The target was a LacI regulatory protein from Pseudomonadota.

Target sequence: MTTWLDLLSAEVKASSMQKAATRLGISRTAVSLCLSGKYGASTDRVEAKVWDVLGQVDCLALGEPISPTACRDYRERKPPLHNSVAMRHWRACQHCPNNPNCMEQRHDH

Starting nanobody, numbered sequentially along the chain: QVQLVESGGGLVQAGGSLRLSCAASGFTVSKTYMYWYRQAPGKEREWVAAIYGGGSPTEYADSVKGRFTISRDNAKNTVYLQMNSLKPEDTAVYYCYVYRRTDYWGQGTQVTVSA

The predicted pose of the binder on its target:
């Protein structure tokens, strides 16, 4: 199973420690400490950034890549019945091939 | 295509304020991480502030906490950096930045803080 450290390591290898740090909005030292297991504070915020920045998904409804957090938010919100544009987006997310719940629901179709 | 255009830089005395703007096109600012970076002469580009569009958490470098505020206007697809209590060490070119499969930098706007 891919971990956030696997994503971070792959990004550093594919680009550089400096580019990975820039993309995540953290210091080069923070990247190094995370990868070596020596980060002296909770890594929860860095982990969240790694998933949302380096694990982006293509949003078919918006035609652009979005974070996994944003994708989940669109998928799991209450139907926005008062807004026809948002309602079309919500319906698209319920059947989206990039949405895990949608993919599970559609695997037999 | 993604474009970022900064504005609002200038010359200001220490203790003064400026508001920078970053007008974005080609993507939706409300659902991505947007960043301000700065680069002083002879220095590496450094992170200043971040805003995430979902729950709207903001983050700041220790050197600017309490003085700078990042915000956004989703209707204008624009991110702002309000800079208060400016110091000479804040002098730099300020860049708006987003990563969306690749790096996108604005052209930069110069901020100069005189003693």
């Amino acid at each position: 199973m891919t971990t956030w450290l696997d994503l971070l390591s792959a990004e550093v290898k594919a680009s550089s420690m400096q580019k990975a740090a820039t993309r995540l909005g953290i210091s080069r030292t923070a990247v190094s400490l995370c990868l070596s297991g020596k980060y002296g504070a909770s890594t929860d915020r860095v982990e969240a950034k790694v998933w949302d920045v380096l694990g982006q998904v293509d949003c078919l409804a918006l035609g652009e890549p979005i974070s996994p957090t944003a994708c989940r938010d669109y998928r799991e919100r209450k139907p926005p019945l008062h807004n026809s544009v948002a309602m079309r987006h919500w319906r698209a997310c319920q059947h989206c091939p990039n949405n895990p719940n949608c993919m599970e629901q559609r695997h037999d179709h | 295509q993604v474009q970022l255009v900064e504005s609002g830089g200038g010359l200001v005395q220490a203790g003064g304020s400026l508001r920078l703007s970053c007008a974005a096109s080609g993507f939706t600012v409300s659902k991505t991480y947007m960043y301000w970076y700065r680069q002083a002469p002879g220095k590496e580009r450094e992170w200043v502030a971040a805003i995430y569009g979902g729950g709207s958490p903001t983050e700041y470098a220790d050197s600017v906490k309490g003085r700078f505020t990042i915000s956004r206007d989703n209707a204008k697809n624009t991110v702002y950096l309000q800079m208060n209590s400016l110091k000479p060490e804040d002098t730099a070119v300020y860049y708006c930045y987003v990563y969306r499969r690749t790096d996108y930098w604005g052209q930069g706007t110069q901020v100069t803080v005189s003693a």

The structures and outcomes described here all came from computational prediction, and no binding was measured.

## Variant 1: position 33

Relative to the starting design, which was the first reference, changing binder tyrosine 33 to leucine made the predicted interaction much weaker. This CDR1 tyrosine had packed against target Lys49, Asp52 and Val53, whereas the variant could not be placed on the target with confidence. Leucine is hydrophobic but lacks a broad, flat ring, which may have been needed to cover that helical surface.

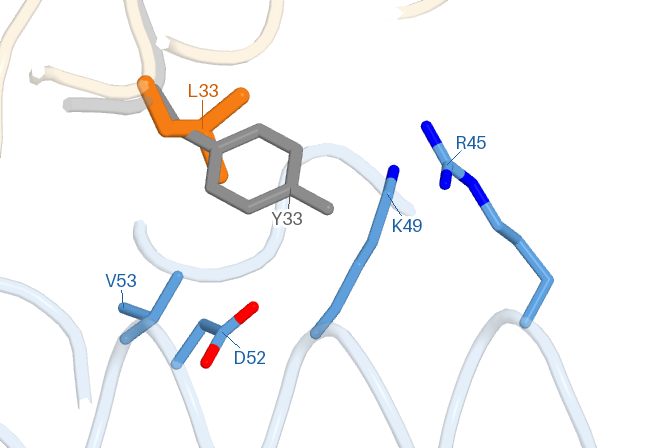
Tyrosine 33 to leucine, overlaid on the reference pose near Lys49, Asp52 and Val53, with the old side chain gray, the new one orange and target residues blue. Here and below, any dashes link polar atoms that lie close in one sampled model; the text counts only contacts that most of the models share.

## Variant 2: positions 27 and 33

Changing phenylalanine 27 to tyrosine and tyrosine 33 to lysine likely made the nanobody a far looser binder than the reference. Phe27, also in CDR1, had only grazed target Glu64. Lys33 might have paired with target Asp52, but it also brought positive charge toward Lys49 and removed the ring. No reliable pose emerged, and the two effects could not be separated.

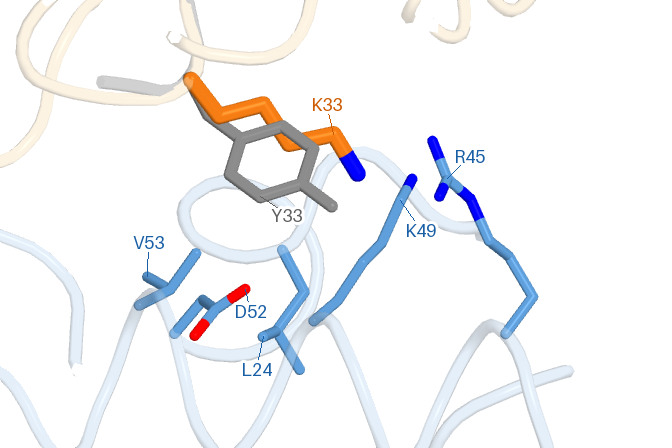
Tyrosine 33 to lysine, overlaid on the reference pose near target Lys49, Asp52 and Val53.

## Variant 3: position 27

The phenylalanine 27 to asparagine variant was predicted to bind the target better, and it became the reference. Both side chains made only glancing contact with target Glu64, so the contacts did not explain the gain. Removing a bulky ring may have let CDR1 settle differently.

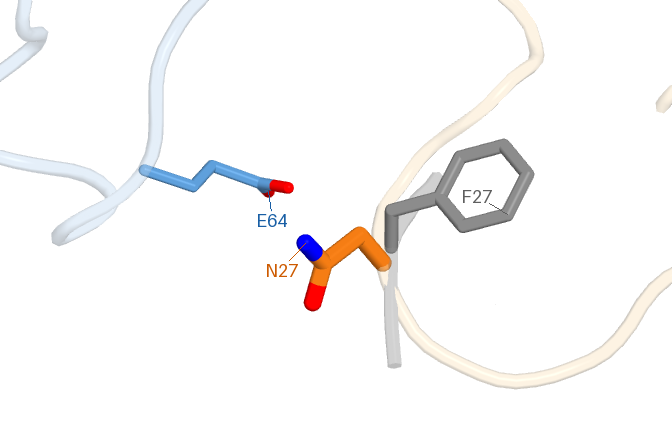
Phenylalanine 27 to asparagine beside target Glu64.

## Variant 4: positions 59 and 99

Changing glutamate 59 to glycine and tyrosine 99 to methionine made the modelled interaction much weaker than the reference's. Glu59, in CDR2, had formed salt bridges with target Arg45 and Lys49, while Tyr99, in CDR3, had rested against target Arg23. Glycine removed the complementary charge, and methionine replaced a rigid ring with a flexible chain. Either could have caused the loss of a dependable pose.

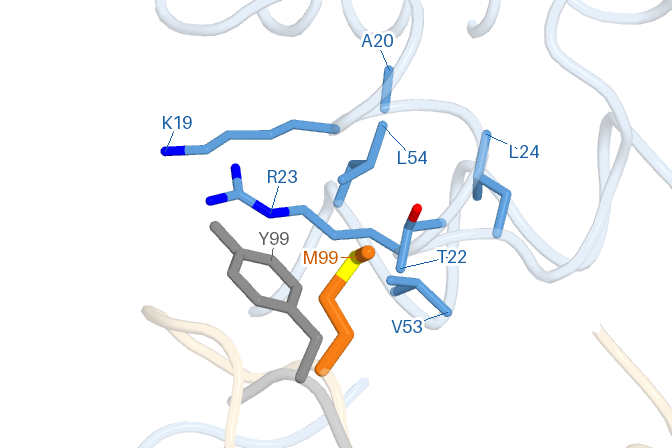
Tyrosine 99 to methionine, overlaid on the reference pose near target Arg23, Val53 and Leu54.

## Variant 5: position 99

Changing tyrosine 99 to phenylalanine likely left the binder neither tighter nor looser, and the reference kept its tyrosine. Phenylalanine packed against target Arg23 just as tyrosine had. Aromatic rings sit well against arginine side chains, and the hydroxyl appeared dispensable here.

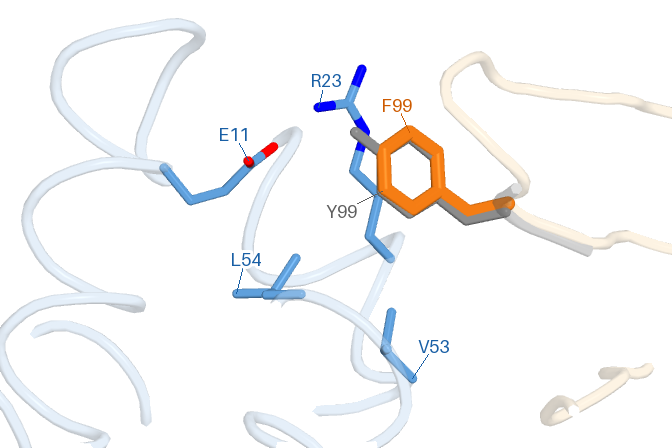
Tyrosine 99 to phenylalanine near target Glu11, Arg23, Val53 and Leu54.

## Variant 6: positions 35 and 100

With tyrosine 35 changed to tryptophan and arginine 100 to phenylalanine, predicted binding was far worse, and no convincing complex formed. Tyr35, in CDR1, had hydrogen-bonded to the backbone of target Arg23 and packed along Arg23, Leu24 and Gly25. Arg100, in CDR3, had made a salt bridge with target Glu64. Tryptophan may have been too bulky, and phenylalanine could not pair with an acid, but neither change was tested alone.

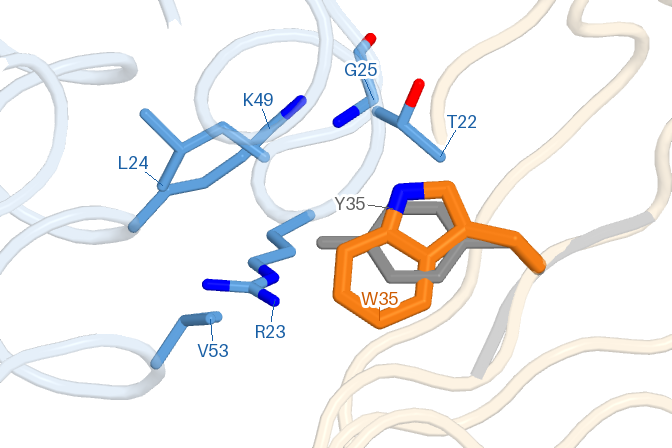
Tyrosine 35 to tryptophan, overlaid on the reference pose near target Arg23, Leu24 and Gly25.

## Variant 7: position 99

Relative to the reference, changing tyrosine 99 to lysine made the computed interaction much weaker. The ring that had lain against target Arg23 gave way to a flexible, positively charged chain, and the pose became uncertain. Lost packing and repulsion from the arginine were both plausible causes.

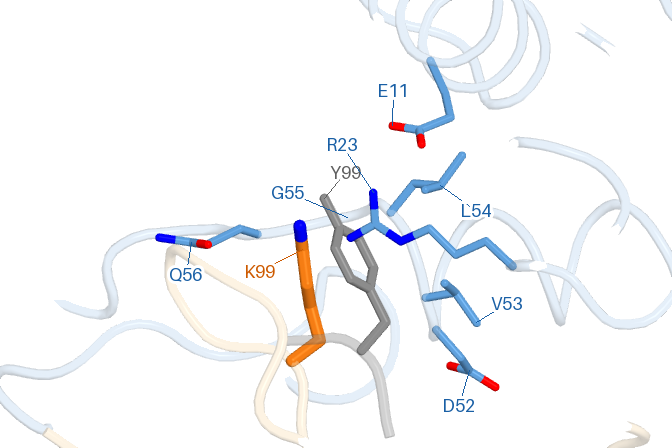
Tyrosine 99 to lysine near target Glu11, Arg23, Val53 and Leu54.

## Variant 8: position 33

Changing tyrosine 33 to asparagine was expected to make a far looser binder, and it yielded no trustworthy pose. The short, polar side chain probably could not span target Lys49, Asp52 and Val53 as tyrosine had. Hydrogen-bonding capacity alone seemed a poor substitute for the ring.

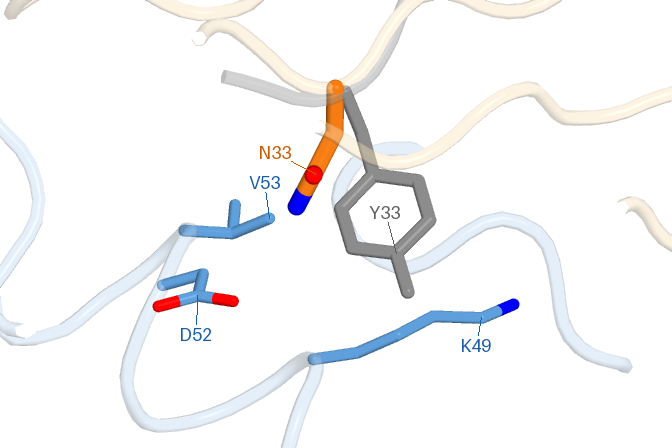
Tyrosine 33 to asparagine, overlaid on the reference pose near target Lys49, Asp52 and Val53.

## Variant 9: position 99

The tyrosine 99 to glutamine variant bound much worse in the prediction, with no well-defined placement on the target. Glutamine is neutral, so charge repulsion from target Arg23 could not account for this result. The simpler inference, consistent with both lysine and phenylalanine, was that the position needed an aromatic face.

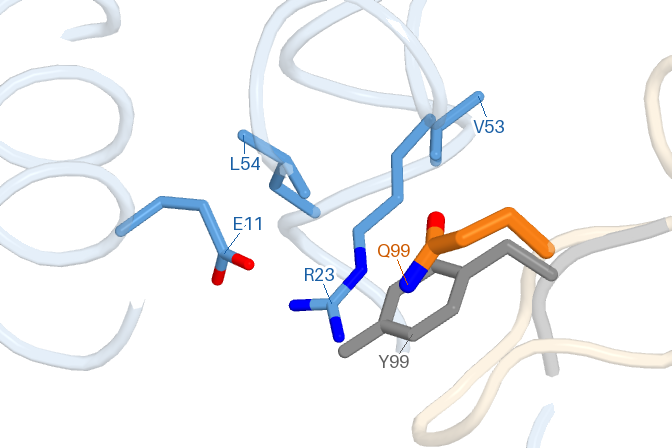
Tyrosine 99 to glutamine, overlaid on the reference pose near target Arg23, Val53 and Leu54.

## Variant 10: positions 33 and 101

Changing tyrosine 33 to arginine and arginine 101 to glutamine greatly weakened the predicted interaction relative to the reference. Arg101, in CDR3, had formed a salt bridge with target Asp58 and packed on Pro65. Glutamine gave up that charge, while Arg33 put a cation beside target Lys49 in place of the ring. The pose was unresolved, and because changes at 33 had already been costly alone, little could be concluded about 101.

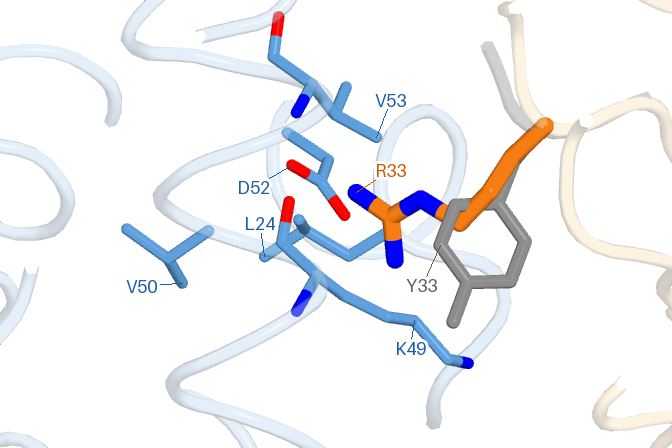
Tyrosine 33 to arginine, overlaid on the reference pose near target Lys49, Asp52 and Val53.

## Variant 11: position 100

Changing arginine 100 to leucine likely made the binder far looser than the reference. Leucine could not maintain the salt bridge with target Glu64, and no credible pose remained. As a lone change, it suggested that this position needed positive charge, which also fitted the earlier variant carrying phenylalanine there.

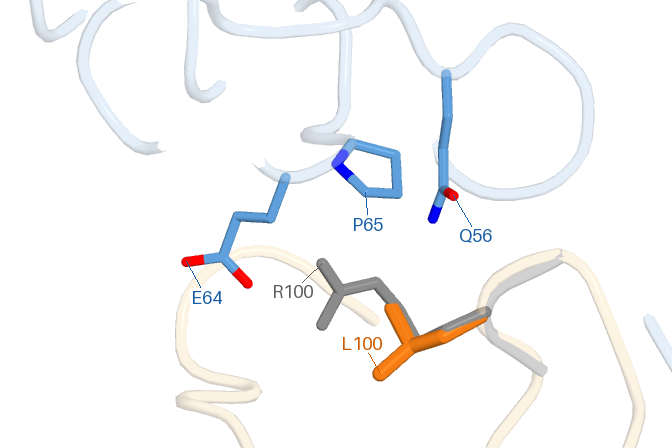
Arginine 100 to leucine, overlaid on the reference pose near target Gln56, Glu64 and Pro65.

## Variant 12: positions 27 and 31

The variant changing asparagine 27 to leucine and lysine 31 to serine was predicted to bind better, and both changes entered the reference. Leu27 still only brushed target Glu64. In CDR1, Lys31 had packed on target Ala70, whereas Ser31 packed on Ile66 and used its backbone to hydrogen-bond with target Ser67, including that residue's backbone. Binder Arg100 also gained packing on target Pro65. A shorter side chain at 31 may have let the loop draw closer, although neither change was isolated.

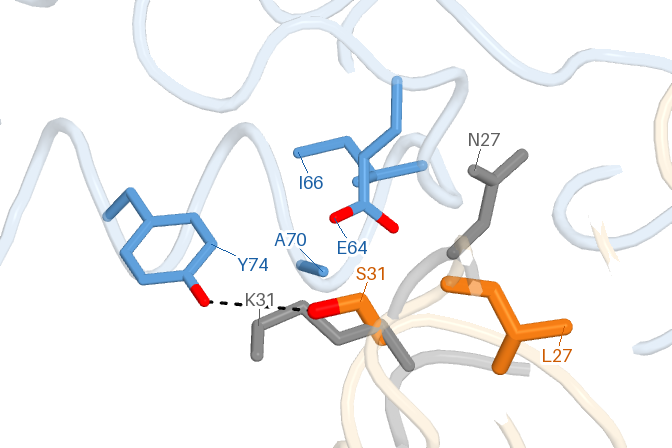
Lysine 31 to serine and asparagine 27 to leucine near target Glu64, Ile66, Ala70 and Tyr74.

## Variant 13: position 99

Against the updated reference, changing tyrosine 99 to leucine made the modelled interaction much weaker. Tyr99 had by then been packing against target Val53 and Leu54 as well as Arg23. Leucine might have suited those nonpolar neighbors, yet the variant found no reliable pose. Ring shape apparently mattered beyond hydrophobicity.

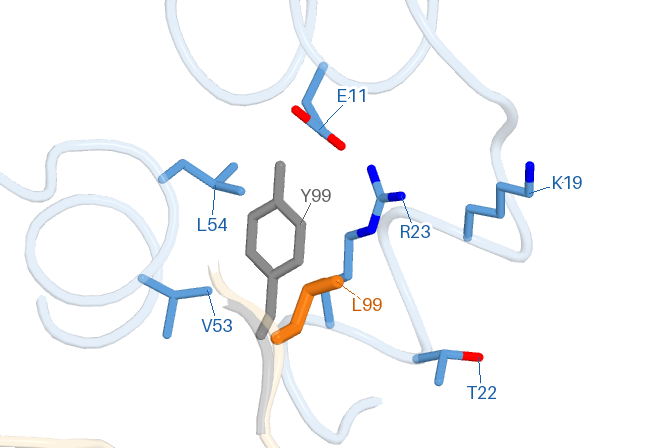
Tyrosine 99 to leucine, overlaid on the reference pose near target Arg23, Val53 and Leu54.

## Variant 14: position 57

Changing proline 57 to asparagine likely made the binder neither tighter nor looser, and it was not adopted. This CDR2 proline had made only marginal contact with target Arg45, and asparagine made no consistent contact at all. The position seemed to contribute little to the interface.

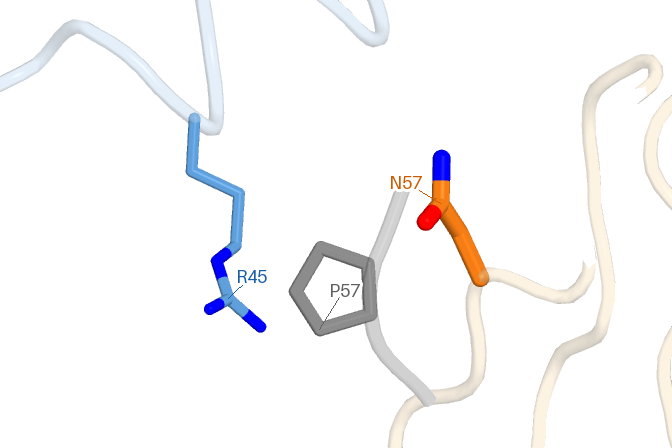
Proline 57 to asparagine near target Arg45.

## Variant 15: position 33

For the tyrosine 33 to isoleucine variant, computed binding was far worse. Packing on target Lys49, Asp52 and Val53 gave way to an indeterminate pose. Like leucine, branched isoleucine probably lacked the reach and flat surface that this patch required.

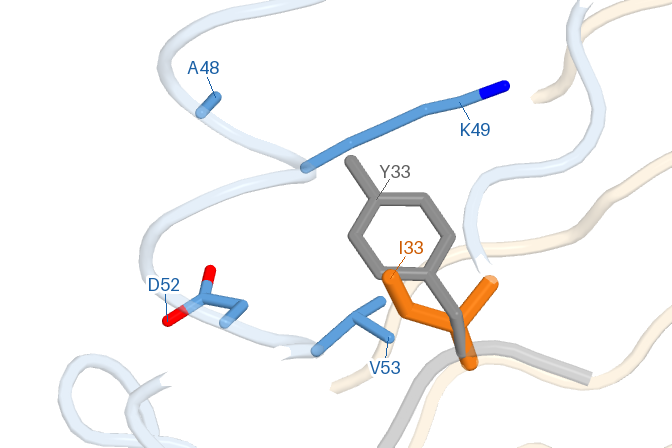
Tyrosine 33 to isoleucine, overlaid on the reference pose near target Lys49, Asp52 and Val53.

## Variant 16: position 31

Changing serine 31 to valine left the predicted interaction about as strong as the reference's, so serine stayed. Valine kept the packing on target Ile66 and the backbone-to-backbone hydrogen bond with Ser67. It added packing on Leu62, Ala70 and Tyr74 but lost the other bond to Ser67. These effects may have offset each other, or the shared backbone contact may have mattered most.

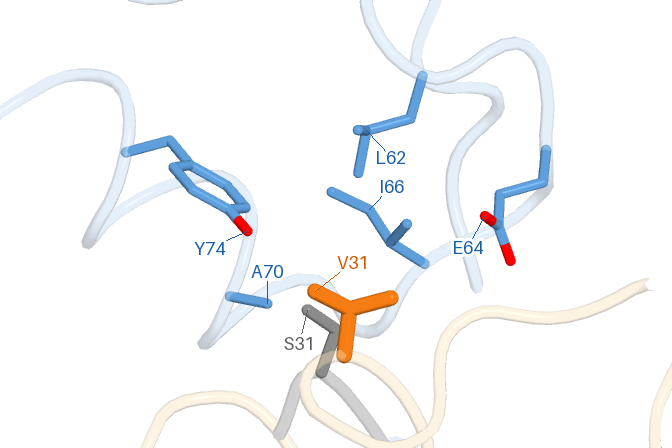
Serine 31 to valine near target Leu62, Ile66, Ala70 and Tyr74.

## Variant 17: positions 33 and 99

Changing both tyrosine 33 and tyrosine 99 to phenylalanine likely made a far looser binder. Both rings survived, yet the variant had no dependable pose. Phe99 alone had been tolerated in an earlier reference, so suspicion fell on the hydroxyl at 33, though a combined effect remained possible. Tyr33 had shown only packing, with no hydrogen bond to the target, so its contacts left the result unexplained.

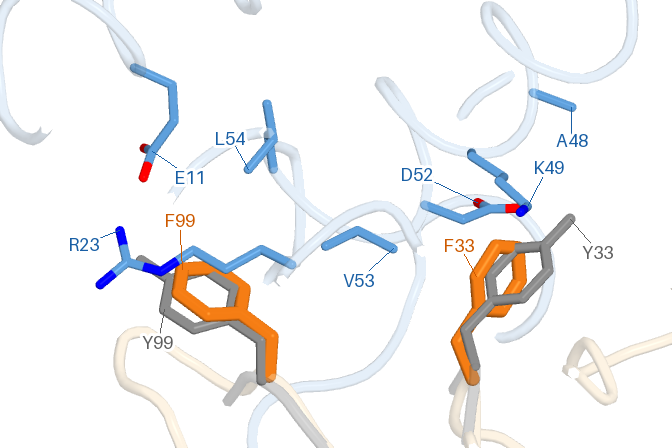
Tyrosines 33 and 99 to phenylalanine, overlaid on the reference pose near target Arg23, Lys49, Asp52 and Val53.

## Variant 18: position 100

The arginine 100 to lysine variant was predicted to bind better, and it became the reference. Lysine preserved the salt bridge with target Glu64 and the packing on Pro65. It also hydrogen-bonded to the Pro65 backbone, as arginine had in the starting design but not in the latest reference. Its compact charged tip may have served both partners more easily.

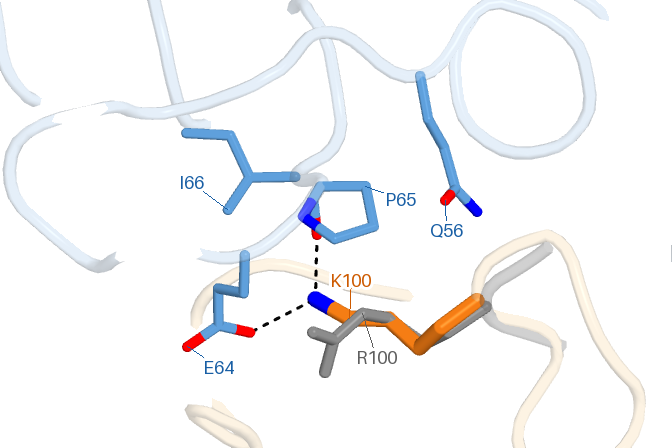
Arginine 100 to lysine near target Gln56, Glu64, Pro65 and Ile66.

## The resulting design

The best design carried Leu27, Ser31 and Lys100. It was predicted to bind far better than the starting nanobody, with a confidently modelled interface.

Final sequence: QVQLVESGGGLVQAGGSLRLSCAASGLTVSSTYMYWYRQAPGKEREWVAAIYGGGSPTEYADSVKGRFTISRDNAKNTVYLQMNSLKPEDTAVYYCYVYKRTDYWGQGTQVTVSA

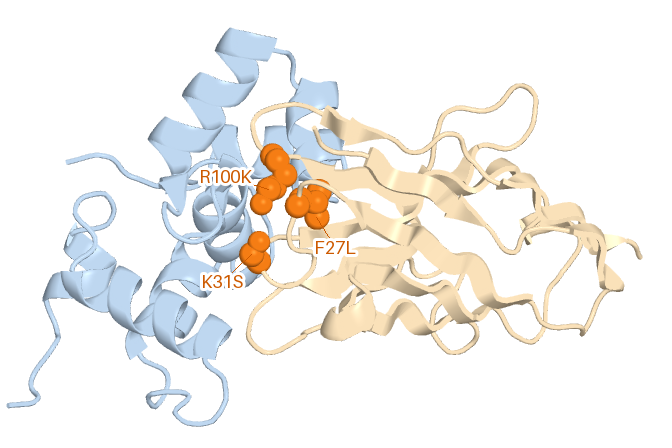
The whole final complex, with the target pale blue, the binder pale orange and side chains that differ from the start as orange spheres.

## What the predictions favored

The predictions favored two aromatic anchors on the binder: tyrosine at 33 against target Lys49, Asp52 and Val53, and tyrosine or phenylalanine at 99 against Arg23. Position 100 called for a positive charge facing target Glu64, preferably lysine. At 31, serine or valine suited the backbone pairing with target Ser67. Position 27 did better with asparagine than phenylalanine and ended as leucine, while 57 tolerated asparagine.

Other binder contacts looked worth preserving but were never tested individually. Glu59 paired with target Arg45 and Lys49, Arg101 with Asp58, and Asp103 with Arg23. Tyr35, Tyr37, Trp47, Tyr97 and Trp105 covered the target from Thr22 to Gly25. Thr28 hydrogen-bonded to target Glu64, and in the final design binder Tyr52 did so to target Asp52 and Thr69.

The predictions argued against replacing Tyr33, putting a non-aromatic residue at 99, or placing a hydrophobic side chain at 100, since every variant that did so lost a reliable pose.